The target is the putative glutamine amidotransferase MTH_191 from Methanothermobacter thermautotrophicus.

Its sequence: CGIAGVVYKDGKLHSVGADMTRMLHALQHRGPDSAGFAIYGGLGLEENDYLLNIEVKDKPGLLDMVKETVELVSPIGSDEVIPSVENHIIYRCRITLESFSQLKPLIMDIDSIDDVIVLNGSHSFEMIKDVGSVLEIADRYDTWSKKGTHAIGHTRFSTESIVDRYHAHPFQSYIIPDITVVHNGQITNYWKIREPLERKGHIFETNNDTECIVHYVADKLASGYSLEEALEQSVKDMDGPFSYIVGTPQGVGIAKDQLGLRPGVMAENDEVFAVASEEVSLREVMDTSEVEQISPGEVRVYEI

Our starting nanobody, numbered sequentially along the chain: EVQLVESGGGLVQPGGSLRLSCAASGFTFSDYVMSWYRQAPGKGRELVASISTGGNTSYADSVKGRFTISRDNAKNTLYLQMNSLRPEDTAVYYCVAQIWTHSGYSQYWGQGTLVTVSS

Every structure and outcome here is a computed prediction, with no experiment behind it.

## Y105H

The interface after Y105H is predicted to be less stable. In the starting design, our first template, this CDR3 tyrosine hydrogen bonds through its backbone to target Q250. Histidine has the same backbone, yet the variant cannot be placed reliably, so that bond alone doesn't explain the loss.

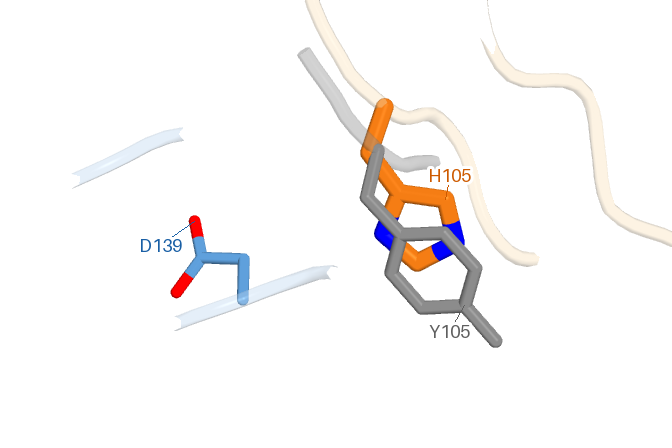
Y105H near target D139, with the old binder laid onto the new pose, the old side chain gray, the new one orange and target residues blue. The close-ups each come from a single predicted structure, whose polar contacts are dashed; some don't hold up in repeat predictions, and the text doesn't count them.

## S50N

Here's my read on S50N: probably a loss in predicted affinity. The serine, in CDR2, hydrogen bonds to the backbone of target S223, a helix residue. With asparagine, no dependable binding mode emerges, perhaps because the amide needs more room.

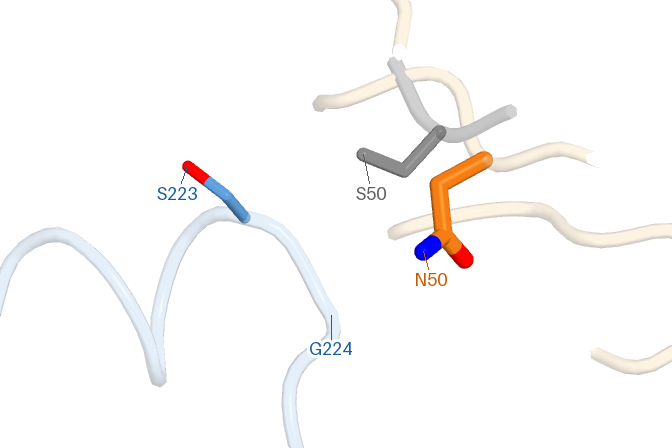
S50N beside target S223 and G224.

## S50Q

If we introduce S50Q, binding is expected to weaken. Glutamine could in principle replace the serine's bond to target S223, but the nanobody's placement becomes uncertain. A longer polar side chain seems no easier to accommodate.

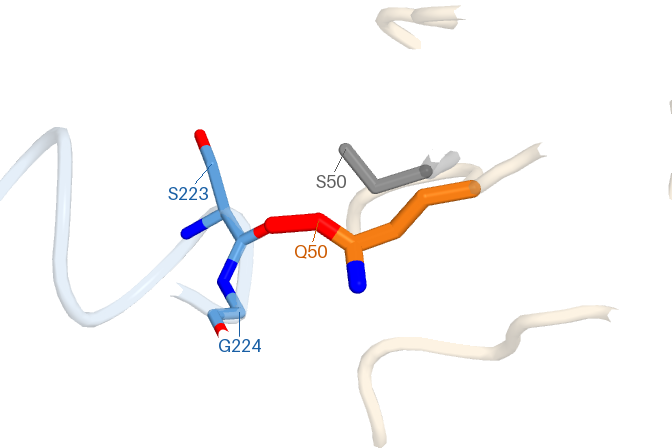
S50Q with target S223 and G224.

## S50G

After S50G, the modelled interface is plausibly more stable. Glycine gives up the hydrogen bond and only grazes target S223, but contacts appear elsewhere. Binder V33 rests against target S223, while in the framework Y37 hydrogen bonds to target E229 and L47 meets target G224.

My inference is that removing the side chain lets this face of the nanobody settle against the target. S50G joins the template.

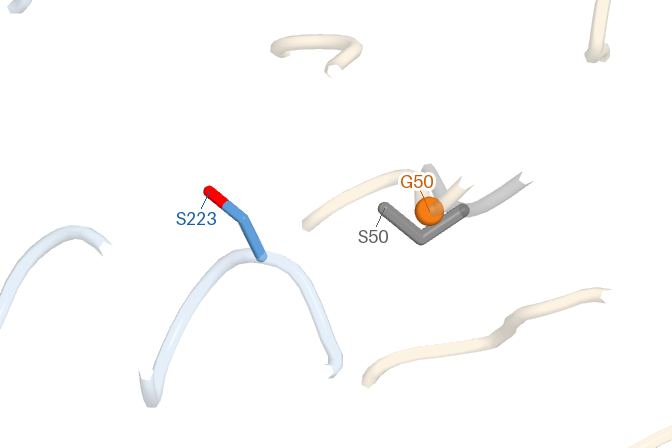
S50G next to target S223.

## Q98M

For Q98M, I read the prediction as no real difference. In the template, this CDR3 glutamine hydrogen bonds to the backbone of target L221 and Y225 and lies against target G224. Methionine, lacking the amide, keeps only the G224 contact.

Binder S58 and W100 also lose contacts, while binder Y105 gains packing against target Q250, which may partly compensate. We keep the glutamine.

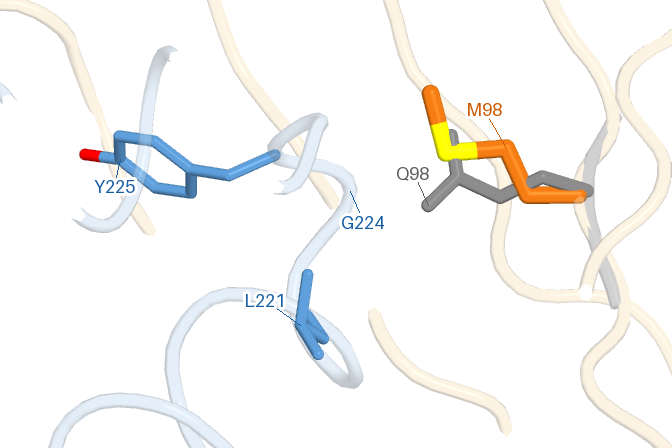
Q98M among target L221, G224 and Y225.

## G50T

Put G50T into the binder, and predicted binding weakens sharply. Where glycine just brushes target S223, threonine leaves us without a trustworthy complex. Serine, asparagine, glutamine and threonine all fare worse than glycine, which suggests that space matters more here than hydrogen bonding.

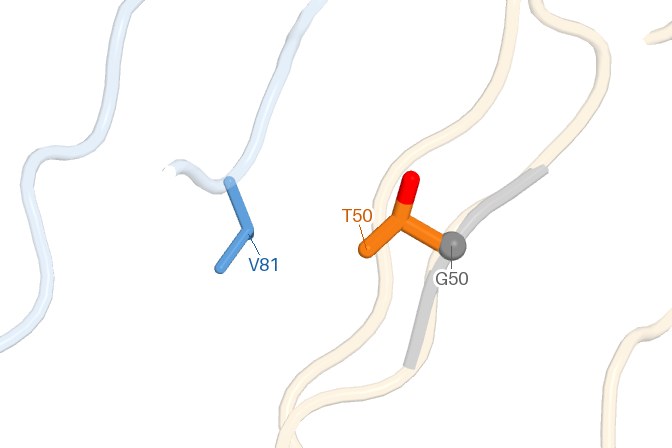
G50T near target V81, with the old binder overlaid on the new pose.

## S58D

The computed interface after S58D is plausibly more stable. This CDR2 serine hydrogen bonds to the backbone of target S223. Aspartate instead forms a salt bridge with target K220 and nestles against target S223 and Y225.

It also comes near the negatively charged target D219, but the attraction to the lysine apparently outweighs that repulsion. The template is now S50G/S58D.

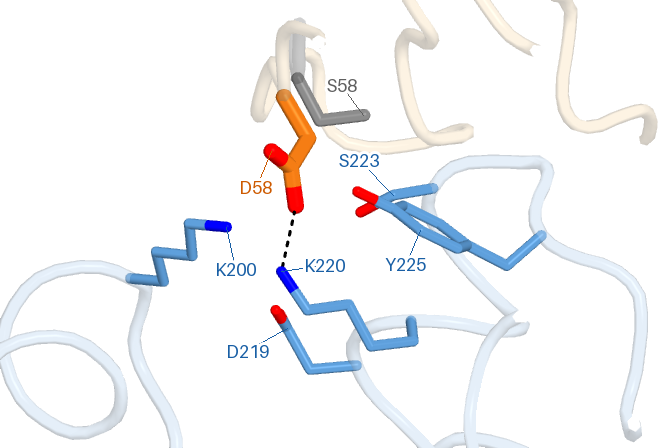
S58D with target D219, K220, S223 and Y225.

## Q98Y

My read on Q98Y is a probable drop in modelled affinity. Tyrosine retains hydrogen bonds to the backbone of target L221 and Y225 and adds one to G224. Binder W100 and Y105 gain contacts too, while binder L47 loses touch with target G224.

The contacts don't readily explain this result, so be wary of judging an interface by how busy it looks. The template is unchanged.

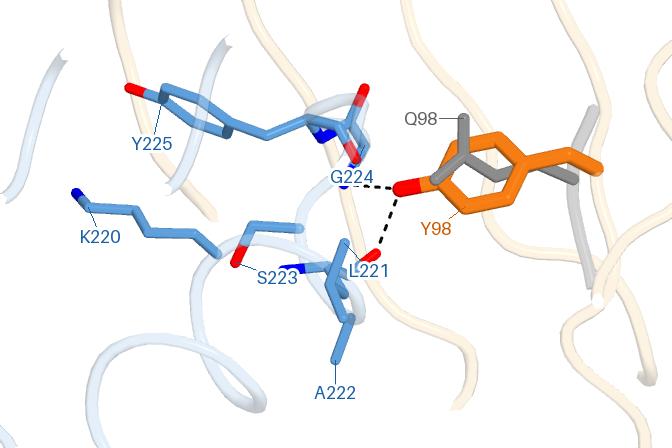
Q98Y along the target stretch from K220 to Y225.

## Q98R

With Q98R introduced, binding is predicted to improve. Arginine trades the glutamine's bonds to target L221 and Y225 for one to the backbone of G224, and leans on S226 in the same target loop. Binder Y105 gains packing against target Q250, although binder Y37, L47 and H102 give up some contacts.

Arginine's long, flexible hydrogen bond donor may suit this loop's backbone. The Y105 contact is unlikely to be the whole reason, since methionine and tyrosine at 98 produce it too. We carry Q98R forward.

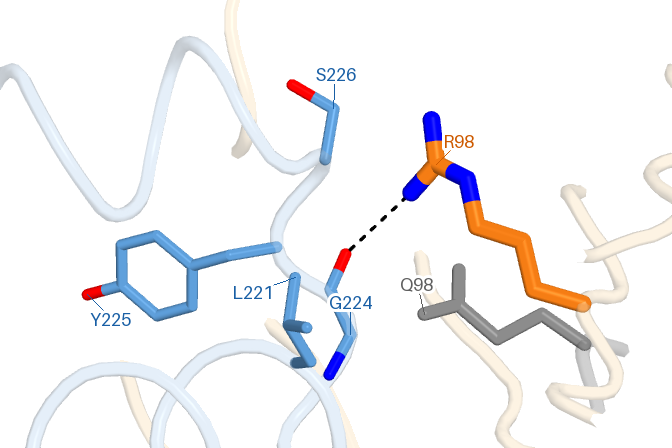
Q98R with target L221, G224, Y225 and S226.

## W100D

The interface after W100D is computed to be far less stable. This CDR3 tryptophan lies against the hydrophobic target residues I176 and L221, and with aspartate there is no convincing docked arrangement. A small, charged group presumably cannot cover that greasy patch and is costly to take out of water. Tryptophan stays.

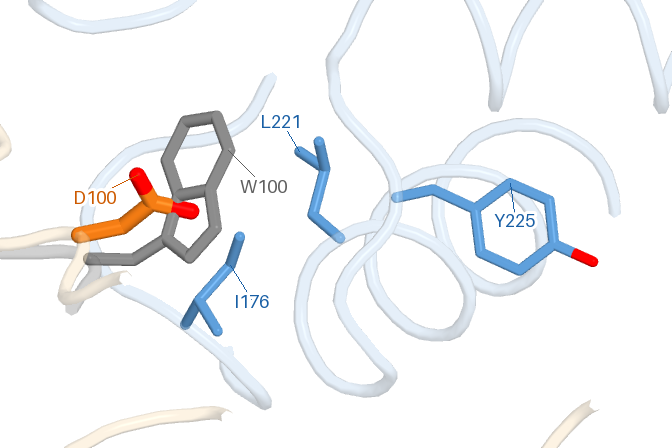
W100D with target I176, L221 and Y225.

## I51L

Here's how I read I51L: probably no real change in predicted affinity. Either side chain at this CDR2 position makes only glancing contact with target S223, which may be why the swap is tolerated. Binder Y37 and H102 pick up contacts, while binder V33 loses its packing against target S223. We stay with isoleucine.

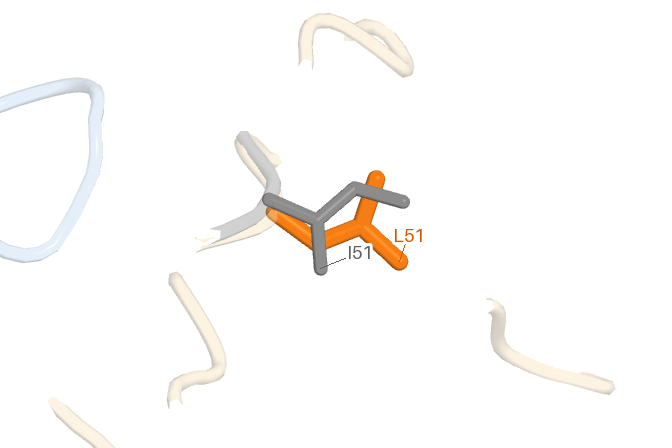
I51L, with no target residue close enough to draw.

## V33K

If V33K goes in, we expect much weaker binding. The CDR1 valine sits against target A222 and S223. Lysine forms a salt bridge with target E229 and touches target G224 and Y225, and its backbone bonds to that of target S223.

But the whole nanobody shifts. Binder Y37 loses its hold on target E229, binder L47 leaves target Y225, and binder D58 ends up near the like charge of target E229. The new salt bridge seems to cost more than it returns, so we keep valine.

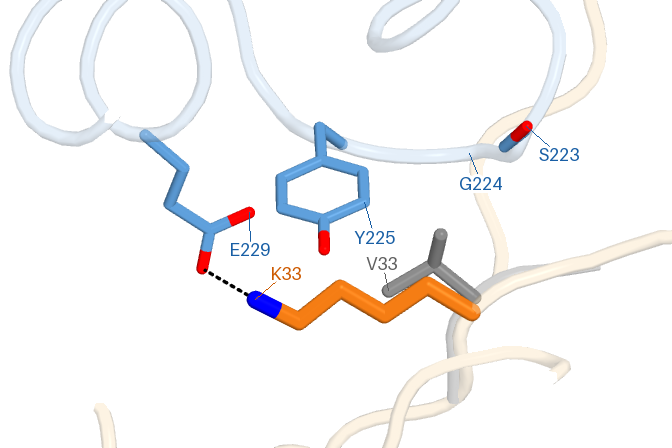
V33K with target S223, G224, Y225 and E229, the old binder superimposed on the new pose.

## S52M

After S52M, the predicted interface is much less stable. The CDR2 serine only skims target A222, yet with methionine the nanobody finds no well-defined position. Crowding is a reasonable guess, since a light contact need not mean spare room. Serine remains in the template.

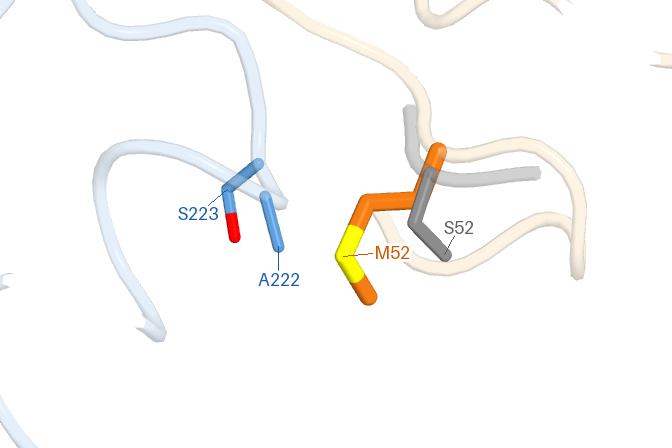
S52M beside target A222 and S223.

## S103N

My read on S103N: probably a slight gain in computed affinity. This CDR3 serine hardly reaches target P249 and Q250, whereas asparagine hydrogen bonds to the target loop residues E47 and H123. Next door, binder H102 gains a hydrogen bond and packing with target Y50.

The amide, which can both donate and accept hydrogen bonds, plausibly reaches partners that serine cannot. S103N is kept.

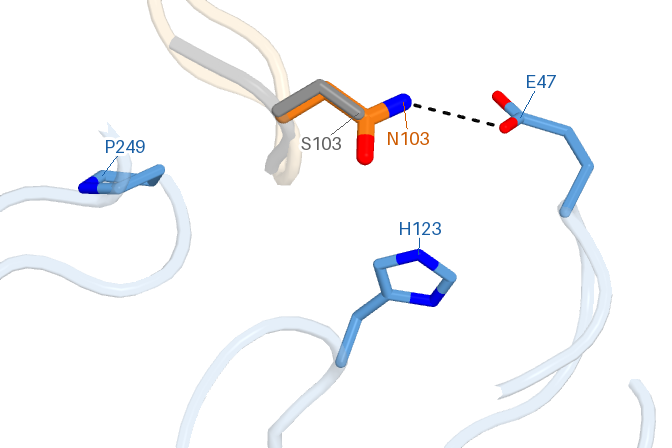
S103N with target E47, H123 and P249.

## What this target wants

The best design overall is S50G/S58D/Q98R/S103N, with a confidently modelled interface and far better predicted binding than the start.

Its sequence: EVQLVESGGGLVQPGGSLRLSCAASGFTFSDYVMSWYRQAPGKGRELVAGISTGGNTDYADSVKGRFTISRDNAKNTLYLQMNSLRPEDTAVYYCVARIWTHNGYSQYWGQGTLVTVSS

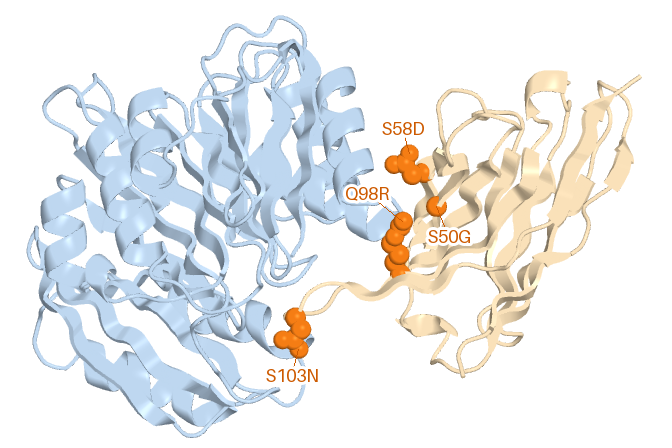
The final complex, with the target pale blue, the binder pale orange and the side chains that differ from the start as orange spheres.

Along the target's helix and loop surface from K220 to E229, the predictions favor a close fit. On the binder, that means glycine at 50, a compact valine at 33, and framework Y37 and L47 meeting target E229 and Y225. They also favor aspartate at binder 58, opposite target K220, and arginine at binder 98, bonding to the backbone of target G224.

Further along CDR3, they favor a large hydrophobic residue, W100, against target I176 and L221. Binder H102 and N103 supply polar groups for the patch around target E47, Y50 and H123, and binder Y105, preferred over histidine, engages target Q250 and E303.

In the binder, the predictions argue against added bulk at 50 or 52, methionine and tyrosine as replacements for arginine at 98, aspartate at 100, and lysine at 33, whose salt bridge comes at the expense of the surrounding fit.